# Tuning a minibinder against a Chitinophagaceae response regulator

The target is a response regulator from Chitinophagaceae, possibly just one domain of it: MLKYKKIVLVDDDADDRQIFDEILREIDPEAEVVNAENGLEMVAMLDKMPDDQLPDMIILDQNMPKMTGKESLVFLKESPRYKSISTIVYSTYQVKDFYQECLELGAQDVVAKPDTIQAYREMIEQFLVAH

The starting design is a 77-residue minibinder: MSEEEAIRRAIYRTALVYYDYFLRHPGLVSSEAAREFSEILREVFSADSDDAKERAWERYLEVFSRVMEEIREKRRQ

Predicted starting complex, target first:
Amino acid sequence: MLKYKKIVLVDDDADDRQIFDEILREIDPEAEVVNAENGLEMVAMLDKMPDDQLPDMIILDQNMPKMTGKESLVFLKESPRYKSISTIVYSTYQVKDFYQECLELGAQDVVAKPDTIQAYREMIEQFLVAH
Amino acid sequence: MSEEEAIRRAIYRTALVYYDYFLRHPGLVSSEAAREFSEILREVFSADSDDAKERAWERYLEVFSRVMEEIREKRRQ
């Protein structure tokens, strides 16, 4: 079972979003998964949610137009309403300082962006599944 | 509310969060960057058309990226 009831995935790549949705539905069909295509769309979506409908996990792709994953992370962790939401960032570029910066900004974890369906499943099982 | 209005509200809310962030961390940016940041925030809040707001937001993100780089460099020292 997933350890989160409502997950927001922020990623501009439709294939990545579809892979996530399919794996999460296989693991926990009762979990709610909502998608945003960039950080500004995420902000607009969260602004419309009442407090009891906020996600308990947000997953951010670093490489997005308009508002990057790191920029979205600052927004979330500096907003009193959202700072307690668990947040994971993933990126295809693994520059050493990027990982440290995101952890210092308050990310729960920073991971390499999966490039296969099996790698997505492994990431989801490691970070999103209850033990 | 239209999608354009929702995005415009998101831009305003994000600008407020970033502005408040740098006020609470006064040693994180150079005086030049702080001044540039203040100017762009004034443009975001005073813009009277959707085009002007979008242009101000794009400049704000450029300054934000520079500020984050300055913060990273200071942490290496």

The site on the target is largely helical. It includes hydrophobic side chains (Leu40, Val43, Val74, Phe75 and the loop residue Met67), charged ones (Asp47, Lys70, Glu71, Glu78), and a mostly acidic stretch from Asp97 to Leu105.

All structures and binding effects here are computed estimates, and only experiments could confirm them. The starting design, which has no reliably modelled position on the target, serves as the running best until something beats it.

## Step 1: Y18L + R76H

Engineered into the running best, Y18L + R76H is predicted to loosen binding. The binder trades an aromatic ring in helix 1 for leucine, and an arginine in helix 3 for the shorter histidine. Neither version docks convincingly, so contacts cannot explain the drop.

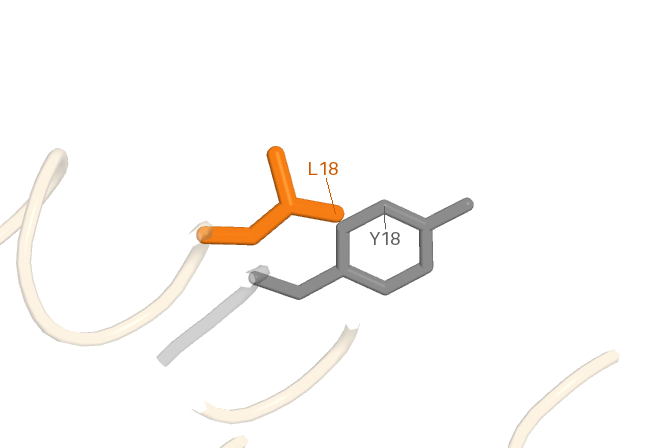
Y18L with the old binder overlaid on the new pose, the old side chain gray and the new one orange; target residues would be blue, but none is close enough to draw. Each close-up shows one of several predicted models, with close polar atoms joined by dashes; some don't hold up in repeat predictions, and the text doesn't count them.

## Step 2: A10S + R72L + R75K

Predicted binding with A10S + R72L + R75K worsens. Helix 1 of the binder gains a hydroxyl, while helix 3 has its arginines at 72 and 75 replaced by leucine and lysine. The placement remains uncertain, and the three effects cannot be separated.

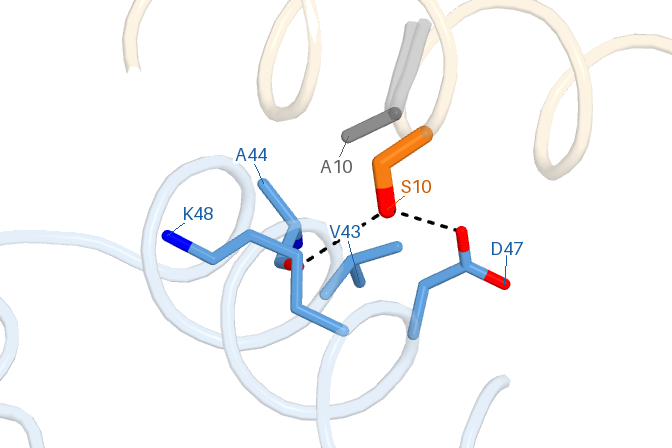
A10S with the old binder overlaid on the new pose, alongside target Val43, Ala44, Asp47 and Lys48.

## Step 3: R13Q

In comparison to the running best, the binder carrying R13Q shows a loss of predicted affinity. Glutamine keeps this helix 1 position polar but removes its charge. A positive charge could suit such an acidic site, though there is no trustworthy pose to check that against. The starting design stays.

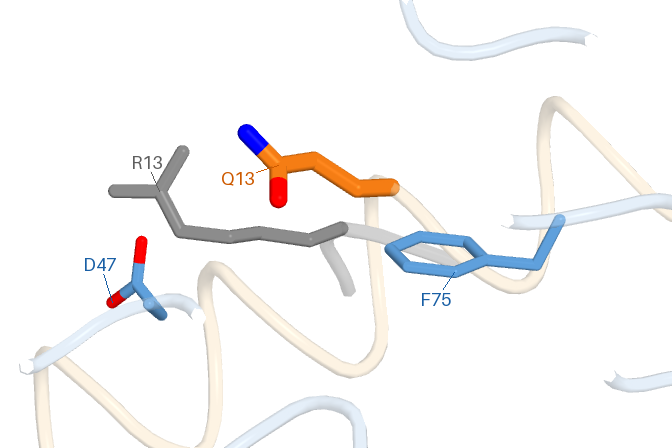
R13Q with target Asp47 and Phe75.

## Step 4: T14V + M68L

Introducing T14V + M68L tightens modelled binding, and the binder now takes up a defined position. Its Val14, in helix 1, nestles against target Val43, Met67 and Phe75. Its Leu68, in helix 3, rests against target Glu71.

Valine has nearly the shape of threonine, with a methyl in place of the hydroxyl. That plausibly suits a greasy patch, where a buried hydroxyl would lose its water without finding a new partner. Neither edit is tested alone, so the credit belongs to the pair, and both enter the running best.

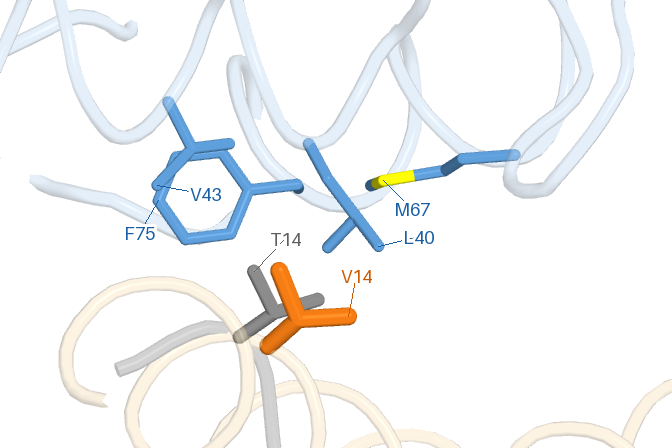
T14V with target Leu40, Val43, Met67 and Phe75.

## Step 5: V17W

Binding with V17W is predicted to worsen sharply. The binder's Val17, in helix 1, lies against target Phe75 and Glu78, and with tryptophan there the complex no longer has a dependable arrangement. The likely problem is size: a large, rigid indole may push apart surfaces that valine lets meet.

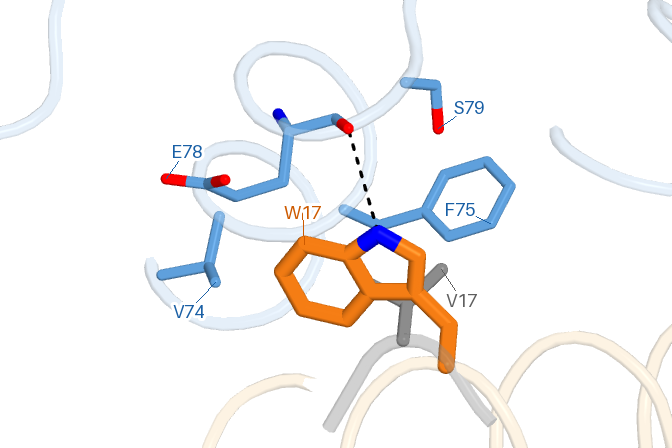
V17W with target Val74, Phe75, Glu78 and Ser79.

## Step 6: R13L + Y18I + L68I

Against the running best, the binder carrying R13L + Y18I + L68I shows a large loss of predicted affinity, and its docking becomes uncertain. Binder Arg13 normally forms a salt bridge with target Asp47 and leans on Phe75. Binder Tyr18 hydrogen-bonds to the backbone of target Glu71 and lies against that residue and Val74.

Leucine and isoleucine side chains can make neither polar link, which is a plausible cause. Ile68 also changes the shape presented to target Glu71, so the blame cannot be pinned on one edit.

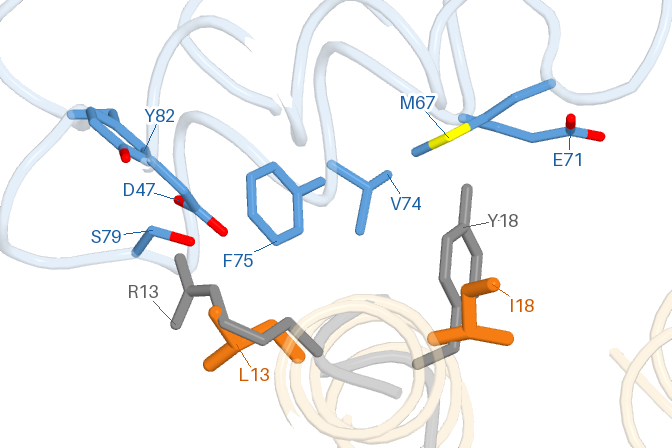
R13L and Y18I overlaid on the earlier pose, with target residues including Asp47, Glu71, Val74 and Phe75.

## Step 7: A10S + R13Y + Y18R

Built into the running best, A10S + R13Y + Y18R greatly loosens predicted binding and leaves no clear pose. Serine puts a hydroxyl where the binder's Ala10 meets target Val43 and Ala44. The other edits swap arginine and tyrosine, taking the positive charge away from target Asp47 and the ring away from Val74. The binder keeps both kinds of side chain, but probably in less suitable places.

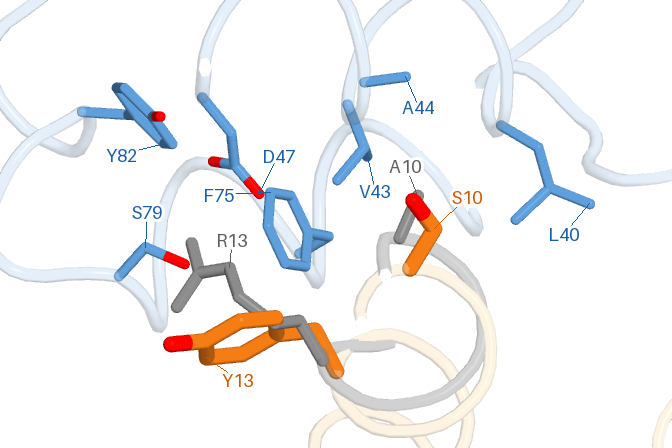
A10S and R13Y overlaid on the earlier pose, with target residues including Val43, Ala44, Asp47 and Phe75.

## Step 8: A10L + R24K

Modelled binding with A10L + R24K worsens greatly, and the binder's placement becomes unreliable. Leucine may be too big for the spot Ala10 occupies against target Val43 and Ala44. Binder Arg24, further along helix 1, forms a salt bridge with target Glu78. Lysine keeps the charge but has less reach and lacks the forked guanidinium group. Either edit could be responsible.

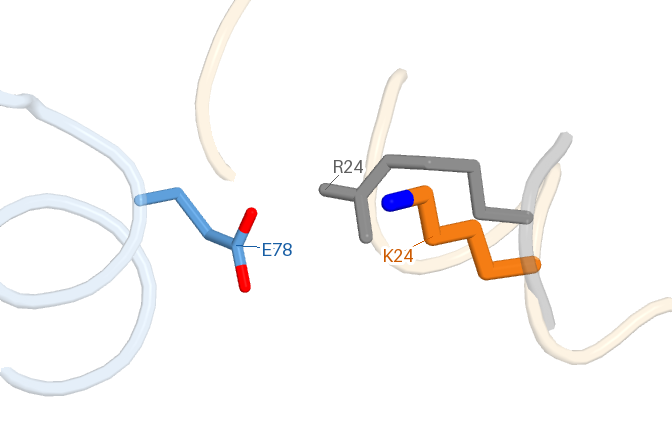
R24K overlaid on the earlier pose, with target Glu78.

## Step 9: I11V

Compared with the running best, the binder carrying I11V shows essentially no change in predicted affinity. Both isoleucine and valine at this helix 1 position contact target Leu40, so the extra carbon appears dispensable. With nothing gained, the running best keeps Ile11.

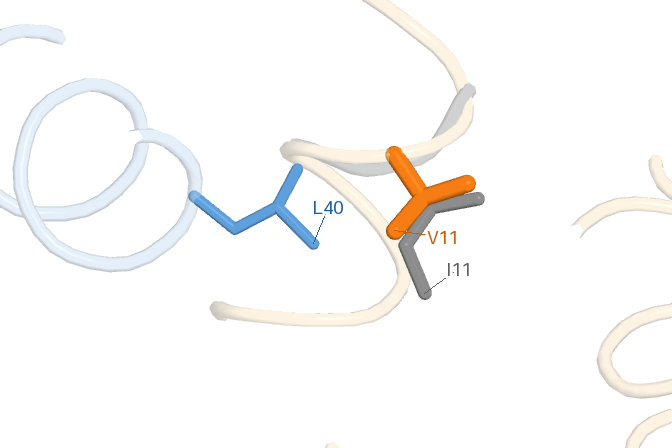
I11V with target Leu40.

## Step 10: R13Q + V63I

Adding R13Q + V63I is expected to loosen binding, and the pose is no longer well defined. Glutamine cannot reproduce the salt bridge from binder Arg13 to target Asp47. Binder Val63, in helix 3, makes no consistent contact with the target. The lost charge is therefore the likelier cause, in line with step 3, although an indirect effect of Ile63 remains possible.

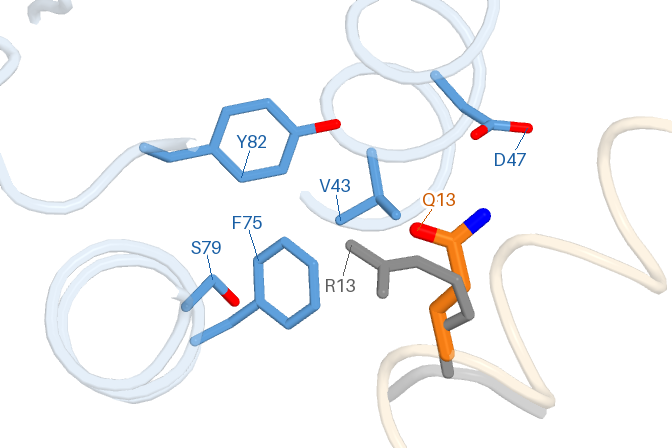
R13Q with target Val43, Asp47, Phe75, Ser79 and Tyr82.

## Step 11: A10E + R24A + F64R

Predicted binding with A10E + R24A + F64R worsens severely, with no credible docked arrangement. Glutamate brings charge and bulk to the binder position facing target Val43 and Ala44. Ala24 gives up the salt bridge to target Glu78, and Arg64 replaces a helix 3 ring that lay against target Glu71. Arginine near a glutamate looks attractive, but any benefit is invisible in this combination.

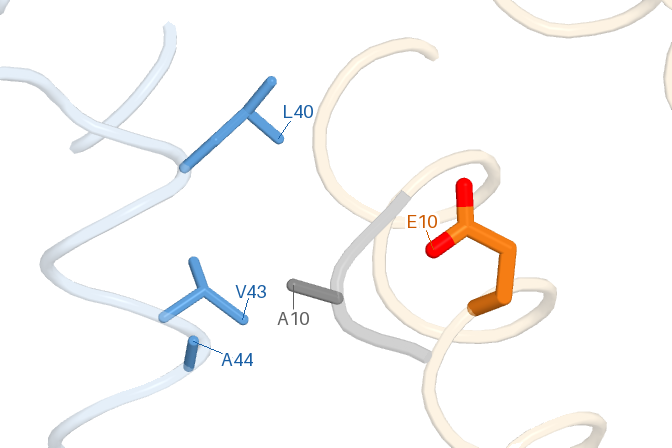
A10E overlaid on the earlier pose, with target Leu40, Val43 and Ala44.

## Step 12: H25N + R72Y + R76H

Relative to the running best, the binder carrying H25N + R72Y + R76H shows a large gain in predicted affinity. Neither helix 3 arginine held a lasting contact with the target. Now binder Tyr72 lies against target Asp97 and Glu101 and hydrogen-bonds to Gln100, while binder His76 hydrogen-bonds to target Glu104. Loop position 25 has no persistent contact as either histidine or asparagine.

Elsewhere, binder Trp57 gains a hydrogen bond to the backbone of target Lys66, and binder Leu68 reaches target Val74. The gain probably comes from extending the interface along helix 3, where rings may position polar groups better than floppy arginines do. No edit is isolated, and R76H also appears in the weaker variant of step 1, so context may matter. All three are carried forward.

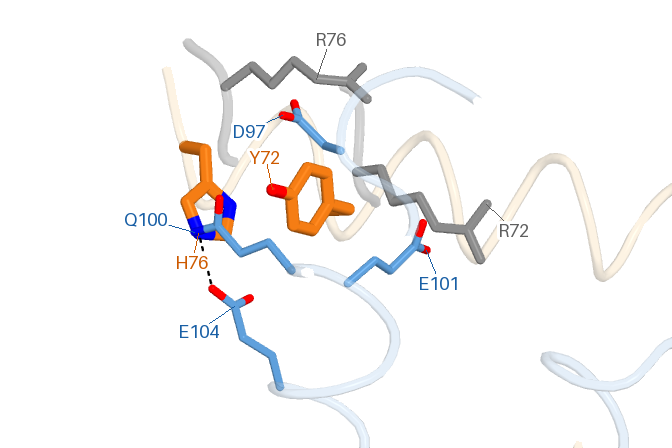
R72Y and R76H with the old binder overlaid on the new pose, alongside target Asp97, Gln100, Glu101 and Glu104.

## Step 13: L68M + Y72F

Engineered into the running best, L68M + Y72F markedly loosens computed binding. Binder Met68 only grazes target Val74, which leucine covered. Binder Phe72 lacks the hydroxyl that bonded to target Gln100, and it sits against Lys70, Glu101 and Leu105, no longer meeting Asp97. Poorer packing and the missing hydrogen bond may both contribute.

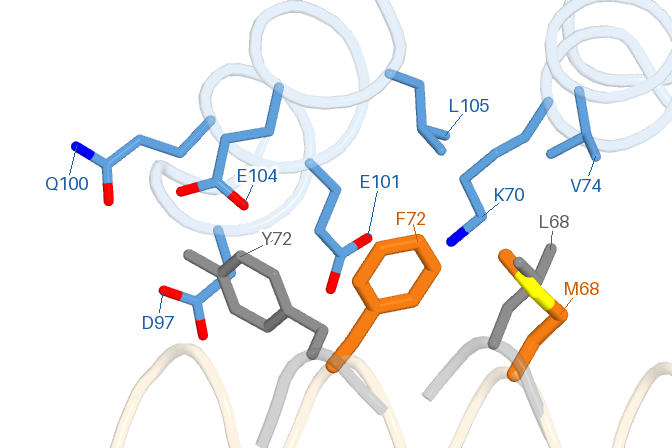
Y72F and L68M with target residues including Lys70, Val74, Gln100, Glu101 and Leu105.

## Step 14: L61F

Binding with L61F worsens substantially in the prediction. The binder's Leu61, in helix 3, just brushes target Lys66, Met67 and Glu71. Phenylalanine presses against these and Leu40 as well, but binder Trp57 loses its hydrogen bond to the Lys66 backbone. The ring may crowd its neighbour out of position, so more contact need not mean a better fit.

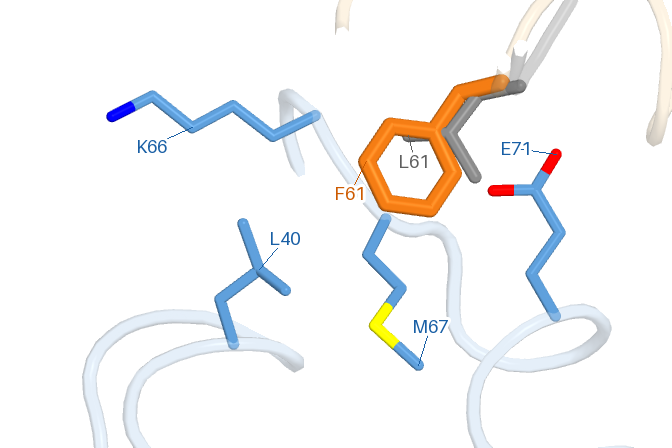
L61F with target Leu40, Lys66, Met67 and Glu71.

## Step 15: Y21L + W57V + L68R

Next to the running best, the binder carrying Y21L + W57V + L68R shows a steep loss of predicted affinity and has no settled pose. Binder Tyr21, in helix 1, spans target Val74 and Glu78, while Trp57 covers Leu40 and bonds to the Lys66 backbone. Their smaller replacements probably leave gaps, and Arg68 puts a charge where leucine met hydrophobic Val74. The individual costs are unknown.

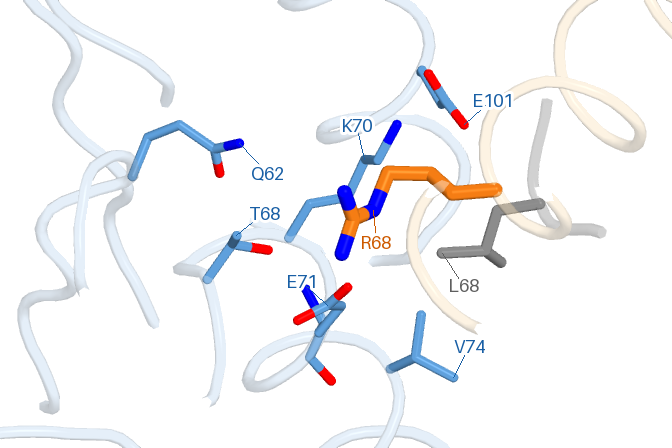
L68R overlaid on the earlier pose, with target residues including Lys70, Glu71, Val74 and Glu101.

## Step 16: S65E

Placed in the running best, S65E tightens predicted binding. The binder's Ser65, in helix 3, hardly reaches target Glu71. The longer glutamate lies against that residue and forms a salt bridge with target Lys70.

There are apparent costs: the new carboxylate sits near the like charge of Glu71, and binder Ala10 loses contact with target Ala44. The salt bridge and added packing seem to outweigh them, and Glu65 joins the running best.

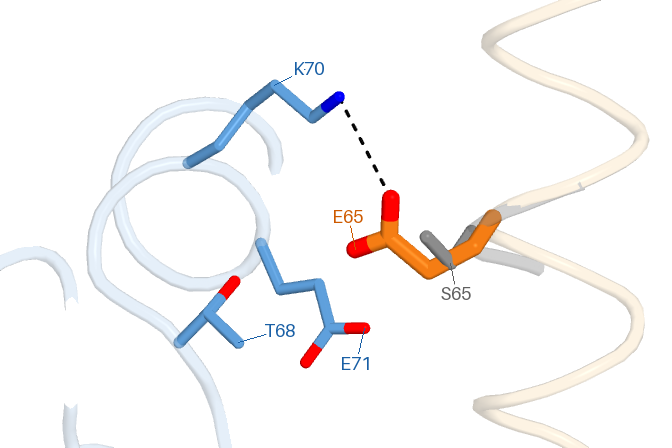
S65E with target Thr68, Lys70 and Glu71.

## Step 17: R13Q + Y18L + K53V

Expected binding with R13Q + Y18L + K53V worsens heavily. Binder Gln13 and Leu18 both disengage, giving up the salt bridge to target Asp47, the hydrogen bond to the Glu71 backbone, and packing around Val74 and Phe75. Position 53, in helix 3, holds no regular contact before or after.

The binder's Leu68 also leaves target Val74, and its Tyr72 and His76 lose their hydrogen bonds to Gln100. This suggests that the helix 1 anchors help hold helix 3 in place. The edits are dropped.

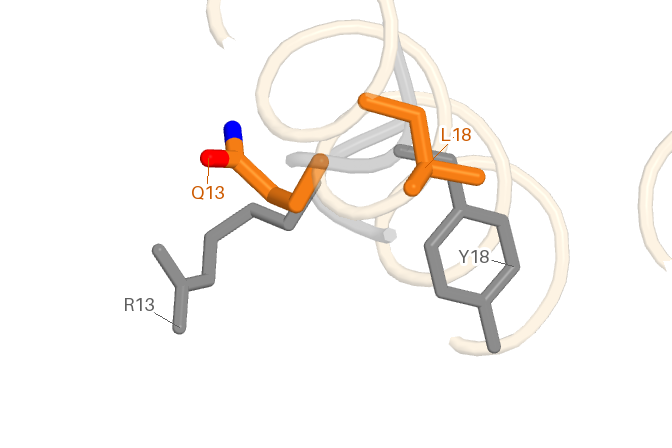
Y18L and R13Q with the old binder overlaid on the new pose, where no target residue is close enough to draw.

## The best design and what this target wants

The best design overall comes from step 16 and carries T14V + H25N + S65E + M68L + R72Y + R76H. It has a confidently modelled interface and is predicted to bind far better than the start.

Its sequence is: MSEEEAIRRAIYRVALVYYDYFLRNPGLVSSEAAREFSEILREVFSADSDDAKERAWERYLEVFERVLEEIYEKRHQ

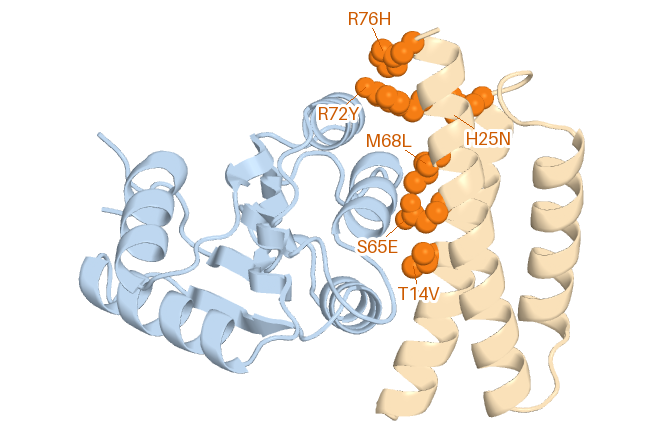
The whole final complex, with the target pale blue, the binder pale orange and side chains that differ from the start as orange spheres.

On binder helix 1, the predictions favor compact hydrophobic side chains against the target's Leu40, Val43, Met67 and Phe75: Ile7, Ala10, isoleucine or valine at 11, Val14 and Val17. Binder Tyr18 and Tyr21 cover target Val74, with Tyr18 also bonding to the Glu71 backbone. Arginines at 13 and 24 pair with target Asp47 and Glu78.

On helix 3, they favor Trp57 over target Leu40 and Met67, Phe64 and Leu68 against Val74, and Glu65 opposite Lys70. Polar rings, Tyr72 and His76, suit the target surface around Gln100 and Glu104.

The clearest things to avoid, each seen as a single edit, are a bulky ring at binder position 17 or 61 and glutamine in place of Arg13. Variants that replace Ala10, Tyr18, Arg24, Leu68 or Tyr72 also lose predicted affinity, but always alongside other edits, so those preferences are less certain.